# Shaping a minibinder against FdhD

An isoleucine on an exposed β-strand marks this site on FdhD, a bacterial sulfur carrier protein. The starting design, an 84-residue minibinder, lays a strand alongside the target's and a helix across that isoleucine.

Target sequence: METMDVLEIRDGSSTSTPRSVSEEVPLTIEVNDHELATLLCSPDHLRNLVAGFLYTSGIIADVSSVNTLIIDAERFHASVRIDGTLDEFVFKRIYTSGCGKGVIFHNPVDVMHKTRMDDRFCLKPQEITSLMRAFTHGSSEHSRTRGVHSGALASHEGILIFRDDIGRHNALDKVIGEALDQSLSLNDKVFLTTGRISSEILSKVLRCRIPVLAALGSPTNQAVKLARMANLTLISHVRGSKMDVFSGDSRLIGECRVQEKEDHQ

Starting design: MRERDELIGVSVIGNPKNVIIEVKTSDPEIFKLVEELAEAVLEYLRRLGDDKRYELYVYYDKRDNSVSLVDENGRVIARARLRR

Predicted structure:
Amino acid sequence: METMDVLEIRDGSSTSTPRSVSEEVPLTIEVNDHELATLLCSPDHLRNLVAGFLYTSGIIADVSSVNTLIIDAERFHASVRIDGTLDEFVFKRIYTSGCGKGVIFHNPVDVMHKTRMDDRFCLKPQEITSLMRAFTHGSSEHSRTRGVHSGALASHEGILIFRDDIGRHNALDKVIGEALDQSLSLNDKVFLTTGRISSEILSKVLRCRIPVLAALGSPTNQAVKLARMANLTLISHVRGSKMDVFSGDSRLIGECRVQEKEDHQ
Amino acid sequence: MRERDELIGVSVIGNPKNVIIEVKTSDPEIFKLVEELAEAVLEYLRRLGDDKRYELYVYYDKRDNSVSLVDENGRVIARARLRR
Repeated sequence: METMDVLEIRDGSSTSTPRSVSEEVPLTIEVNDHELATLLCSPDHLRNLVAGFLYTSGIIADVSSVNTLIIDAERFHASVRIDGTLDEFVFKRIYTSGCGKGVIFHNPVDVMHKTRMDDRFCLKPQEITSLMRAFTHGSSEHSRTRGVHSGALASHEGILIFRDDIGRHNALDKVIGEALDQSLSLNDKVFLTTGRISSEILSKVLRCRIPVLAALGSPTNQAVKLARMANLTLISHVRGSKMDVFSGDSRLIGECRVQEKEDHQ
Repeated sequence: MRERDELIGVSVIGNPKNVIIEVKTSDPEIFKLVEELAEAVLEYLRRLGDDKRYELYVYYDKRDNSVSLVDENGRVIARARLRR
């Protein structure tokens, strides 16, 4: 956080007032001597961000593929050596919604056609509302006041990893990078986020094989379509005992699921 | 230059063994040297074949333009010098 003096205007008067603002740095990531991306991010947990980004973008399938990861925390430059060669991968590069230049495009349709997720991981709707309550008490008020997004990885036991970043993709990547560092399984977890669910966020969660995604922000139509094709449980608008299930309701077991469908008749 | 002399603690974490180093330097040549040392350390640790995790620290010596990776006991694990 950086403090800056601002002019507070209130009912016809003005005051010079210090305000905290979030920091933003441009992190450039090179892999095997190829510049892949520049991420506009918060300047913390950079090793988690790089590892998570490579994993969620499909550059690596396992952290064991990373031989060296060197970060210059002053110049904000990361140099990564991985097994294999990037020249053998087919990539399309496109500019997306202003997160920086050199963003890697992945084809989420190909992932979905090969890897529809099973329903082995199940949980009760009350577990989701409890997790979101814990998440929002620890995160969303802080995130709104500081201009950052939060992400978390959770289990039946509660929140396991929590991260903030100015970018919602970066918060997700930092959480995943730490999970990989801890060697946590992902196919039995819930991912929680403050951010809106774009098709890119959904694709990252699908690549991680995380079966449940719960968000404060609404999903886009493309994200919903991807979630349904891949059988990902996608939940938003959680308040009290209320939630909207956009996809994958088969993982939500118990009376609440059955009663809700019958009550609409 | 003072930024070139800055010492930054580095953790090497492997499972399987990999080398992760964070430095603060304004000099791209020092950064390249750290990259080369990381590759050498990776080779060394893989030959050892143990499950031990290593914490290494990065030192720059302005007197001879050398970079050293040093363990928590002060033992130099790898060292290289700029040729300029």

All structures and binding changes here are computed predictions, not measurements. Each variant adds a mutation to the incumbent, the best design so far, and is compared with it.

## 1. Position 35

Does mutating glutamate 35 to lysine cost any binding? No, it gains predicted binding and becomes the incumbent. On the binder's first helix, Glu35 touches target Ile70 and hydrogen-bonds to Ser79. Lysine keeps those contacts and adds a salt bridge to target Glu30, so a positive charge seems to suit this acidic neighbor better.

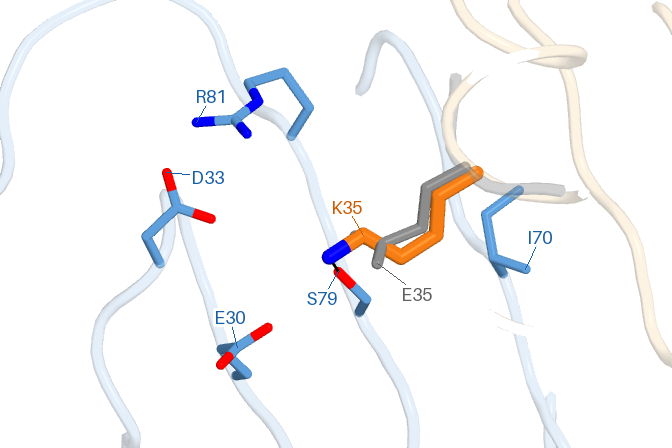
Glutamate 35 to lysine, with the old side chain gray, the new one orange, and target Glu30, Asp33, Ile70, Ser79 and Arg81 blue. Only one of the repeated predictions is pictured each time, with dashes for its possible hydrogen bonds; the text counts only contacts that most of the models share.

## 2. Position 20

Does isoleucine 20 to methionine make the binder bind better? No, it is predicted to bind far worse. Ile20, on the binder's pairing strand, rests against target Arg47 and Leu69. Methionine also reaches Val66, but the Lys35 salt bridge and contacts with target Asp72 disappear. Giving up a β-branched, strand-favoring residue may shift how the binder sits.

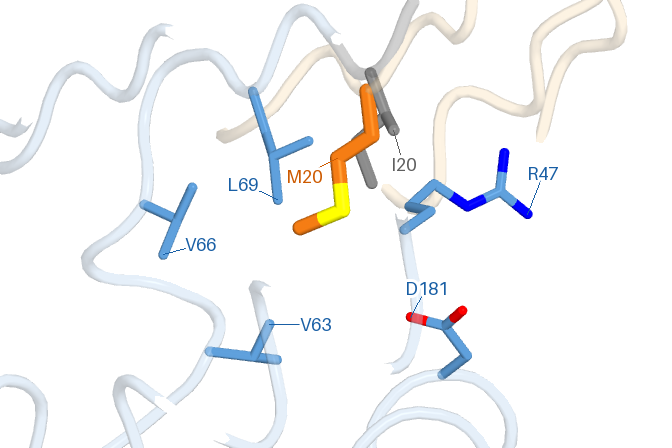
Isoleucine 20 to methionine, near target Arg47, Val63, Val66 and Leu69.

## 3. Position 24

Is binding better after lysine 24 to alanine, or not? Not in the prediction, where it is far worse. Lys24 lies in the loop after the pairing strand, against target Ala73. With alanine, no reliable bound arrangement emerges, which suggests that the longer side chain helps seat this loop.

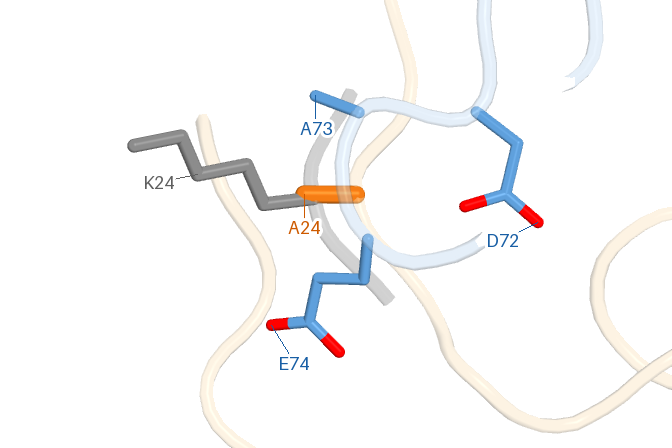
Lysine 24 to alanine, beside target Asp72, Ala73 and Glu74.

## 4. Position 21

Does isoleucine 21 to leucine cost anything? No, modelled binding roughly holds, and the incumbent stays. Either residue on the binder's strand forms backbone hydrogen bonds with target Leu69 and Ile71 and leans on Ile70. Elsewhere, new bonds to target Arg75 and Arg47 may offset lost contacts with Asp72 and Ala73.

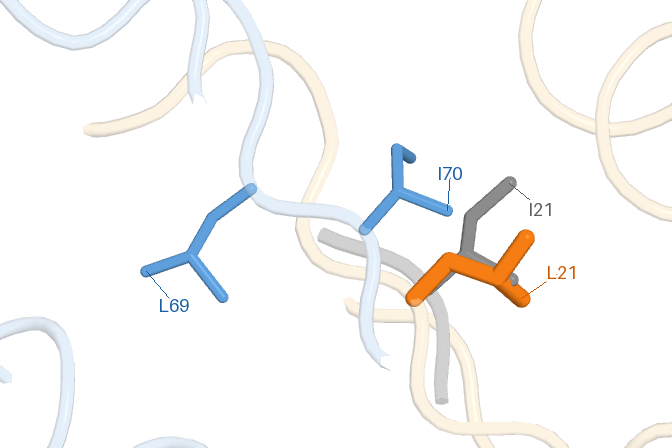
Isoleucine 21 to leucine, beside target Leu69 and Ile70.

## 5. Position 35

Does lysine 35 to proline improve binding? No, predicted binding falls sharply. Lysine engages target Glu30, Ile70 and Ser79, whereas the proline variant has no dependable placement on the target. Proline lacks both the charge and the backbone NH that a helix needs, so it probably disrupts the binder's helix too.

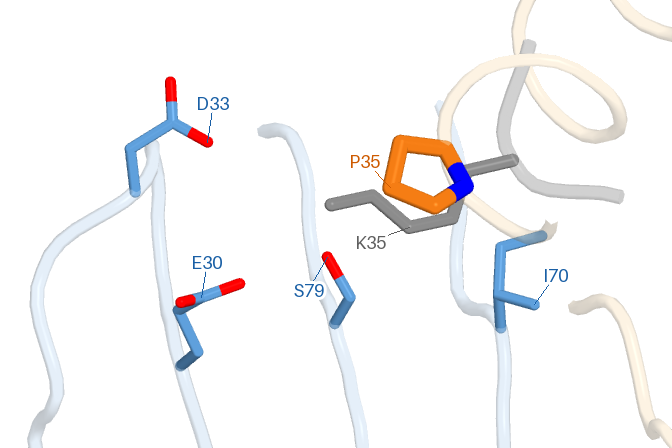
Lysine 35 to proline, overlaid on the earlier design's pose, with target Glu30, Asp33, Ile70 and Ser79.

## 6. Position 18

Is binding better after asparagine 18 to glutamine? Better, yes, by prediction, and this variant takes over as incumbent. At the start of the binder's pairing strand, Asn18 simply touches target Asn67. Glutamine instead hydrogen-bonds to the backbone of target Val63 and Val66. Its extra methylene likely brings the amide within reach.

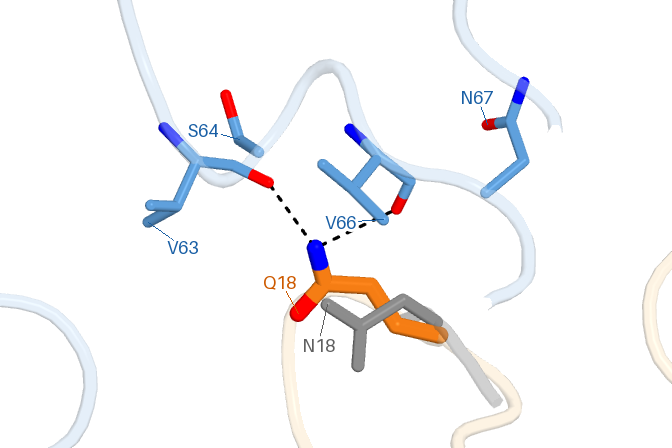
Asparagine 18 to glutamine, with target Val63, Ser64, Val66 and Asn67.

## 7. Position 42

Does leucine 42 to isoleucine carry a cost? Yes, much of the predicted binding is lost. Leu42, on the binder's helix, meets target Asn67, while isoleucine makes no lasting contact. Binder Pro16 also leaves target Ser64, and Lys35 loses its hydrogen bond to Ser79. Branching close to the backbone may shorten the reach and strain the helix.

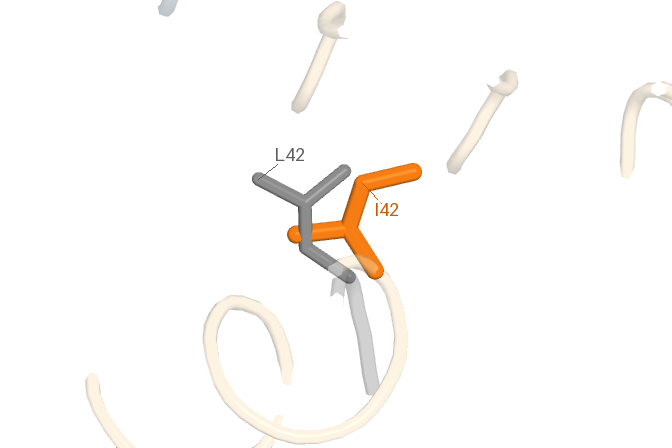
Leucine 42 to isoleucine, with the old binder overlaid on the new pose.

## 8. Position 21

Does isoleucine 21 to leucine help, now that the binder has Gln18? Yes, computed binding goes up, making this the incumbent. The residue's own contacts with target Leu69, Ile70 and Ile71 are unchanged. Binder Thr25 gains a hydrogen bond to target Asp72 and Val12 meets Arg47, while Pro16 and Glu22 lose contacts. Since this mutation was neutral earlier, its benefit may depend on a subtle repositioning alongside Gln18.

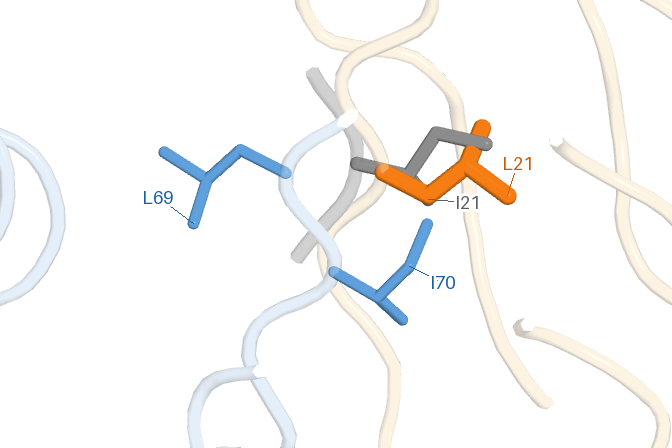
Isoleucine 21 to leucine, next to target Leu69 and Ile70.

## 9. Position 14

Is binding better after glycine 14 to lysine, or not? Not. It is modelled as far worse. Neither residue, on the binder's first strand, holds a contact with the target. Despite some new contacts elsewhere, binder Val12 leaves target Arg47 and Thr25 loses its new grip on Asp72. The fold may need glycine's small size or flexibility here.

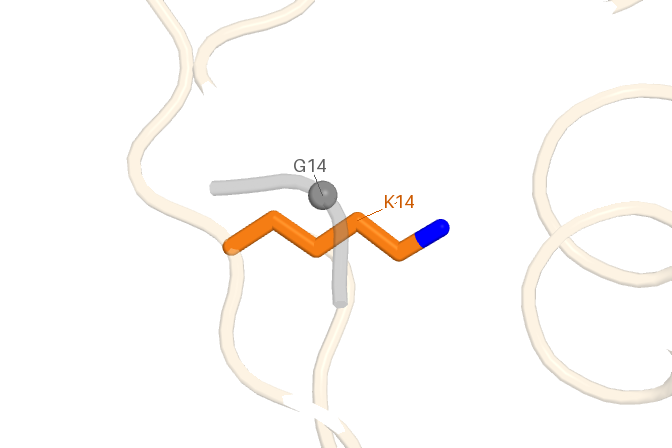
Glycine 14 to lysine, with no target residue close enough to show.

## 10. Position 37

Does leucine 37 to alanine cost any binding? Yes, the predicted loss is large. This helix position has no stable target contact either way. Binder Val23 and Thr25 lose contacts with target Asp72 as the loop bonds to Arg75, and Val12 leaves Arg47. Leucine plausibly fills the binder's core, keeping helix and strand aligned.

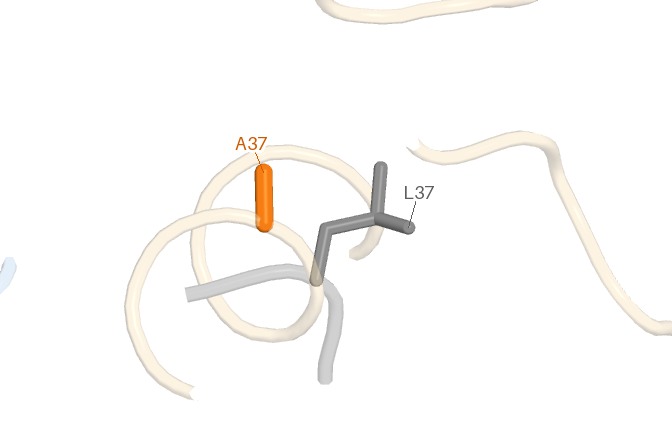
Leucine 37 to alanine, with no target residue nearby.

## 11. Position 24

Does lysine 24 to leucine tighten binding? No, the computed result is far worse. Leucine touches target Ala73 and Glu74 just as lysine does, but the flanking binder residues Val23 and Thr25 lose contacts with Asp72. Taken with the alanine variant, this suggests that the loop favors a long, positive side chain beside the acidic target residues.

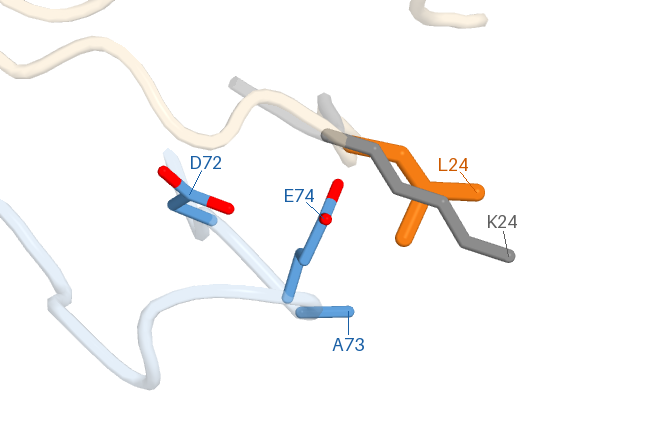
Lysine 24 to leucine, beside target Asp72, Ala73 and Glu74.

## 12. Position 80

Is binding better after alanine 80 to histidine? No, it is expected to be worse. Both residues, on the binder's last strand, lack persistent target contacts. Binder Val12 loses target Arg47, while Glu22 gains Ala73 and Phe31 gains Ile71. These small shifts do not clearly explain the decline.

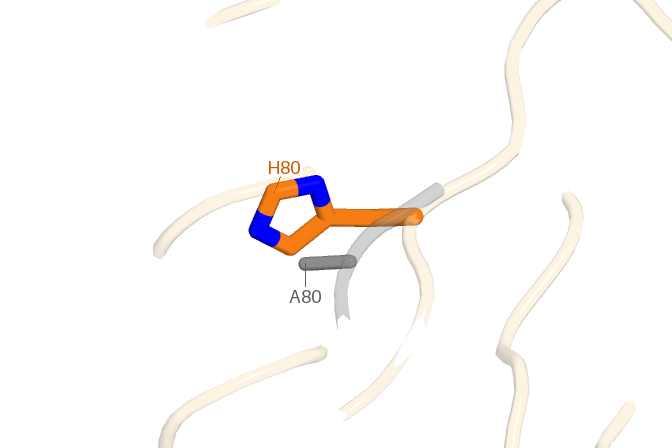
Alanine 80 to histidine, with no target residue in view.

## 13. Position 41

Does valine 41 to alanine give up any binding? Yes, predicted binding drops. Neither side chain on the binder's helix steadily engages the target, yet Thr25 lets go of target Asp72. As at position 37, a smaller side chain may loosen the fold behind the interface.

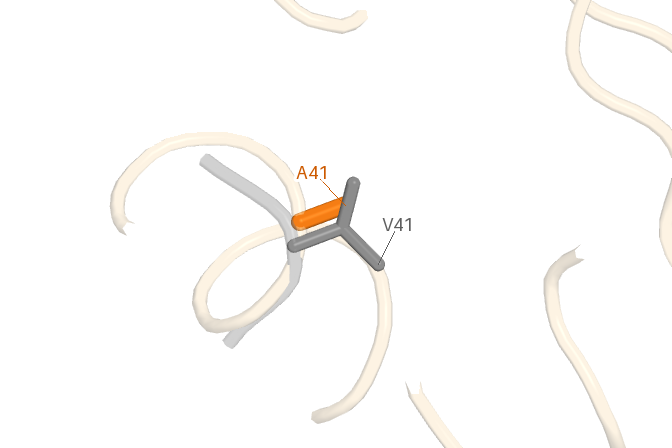
Valine 41 to alanine, with no target residue close by.

## 14. Position 34

Does valine 34 to aspartate make the binder bind better? No, it fares far worse in the prediction. Val34, on the binder's helix, only grazes target Ile70, and the aspartate variant yields no trustworthy complex. A charge is probably costly in this nonpolar spot, and aspartate also suits helices poorly.

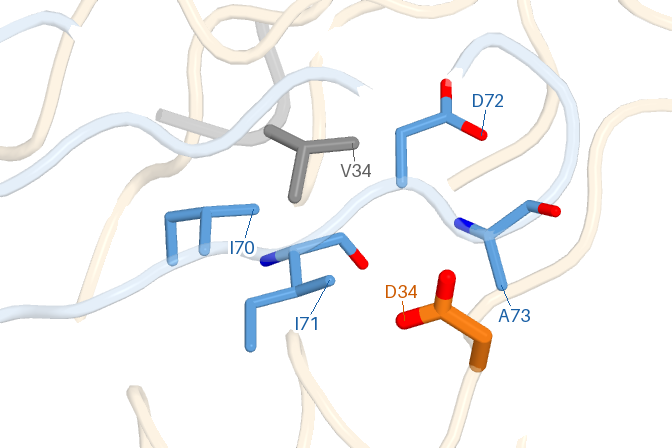
Valine 34 to aspartate, overlaid on the earlier design's pose, with target Ile70, Ile71, Asp72 and Ala73.

## What does this target want from a binder?

The best design is variant 8, which carries glutamate 35 to lysine, asparagine 18 to glutamine and isoleucine 21 to leucine. It is predicted to bind far better than the start, with a confidently modelled interface.

Final design: MRERDELIGVSVIGNPKQVILEVKTSDPEIFKLVKELAEAVLEYLRRLGDDKRYELYVYYDKRDNSVSLVDENGRVIARARLRR

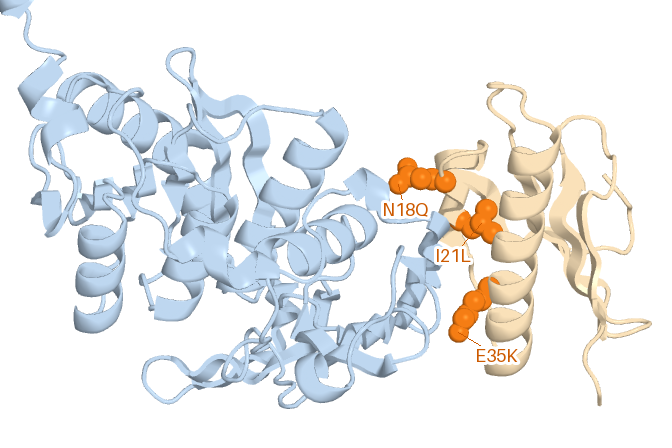
The final complex, with the target pale blue, the binder pale orange and the mutated side chains as orange spheres.

The predictions favor a strand whose backbone, at binder Val19, Leu21 and Val23, pairs with the target from Asn67 to Ala73. Nonpolar Leu21, Phe31 and Ala38 cover target Ile70, while Ile20 rests on Leu69 and Leu42 on Asn67.

Around that center, they favor polar side chains with the right reach and charge. Binder Gln18 bonds to the backbone of target Val63 and Val66, Thr25 to Asp72, and Arg46 to Asn67, while Lys24 lies against Ala73 and Glu74. Binder Lys35 pairs with target Glu30 and Asp33, though it sits near the like-charged Arg81, which binder Glu39 engages.

The predictions disfavor proline at binder position 35, aspartate at 34, alanine or leucine at 24, and even the conservative methionine at 20 or isoleucine at 42. Away from the target, they favor keeping Gly14 and Ala80 small and preserving the nonpolar bulk of Leu37 and Val41.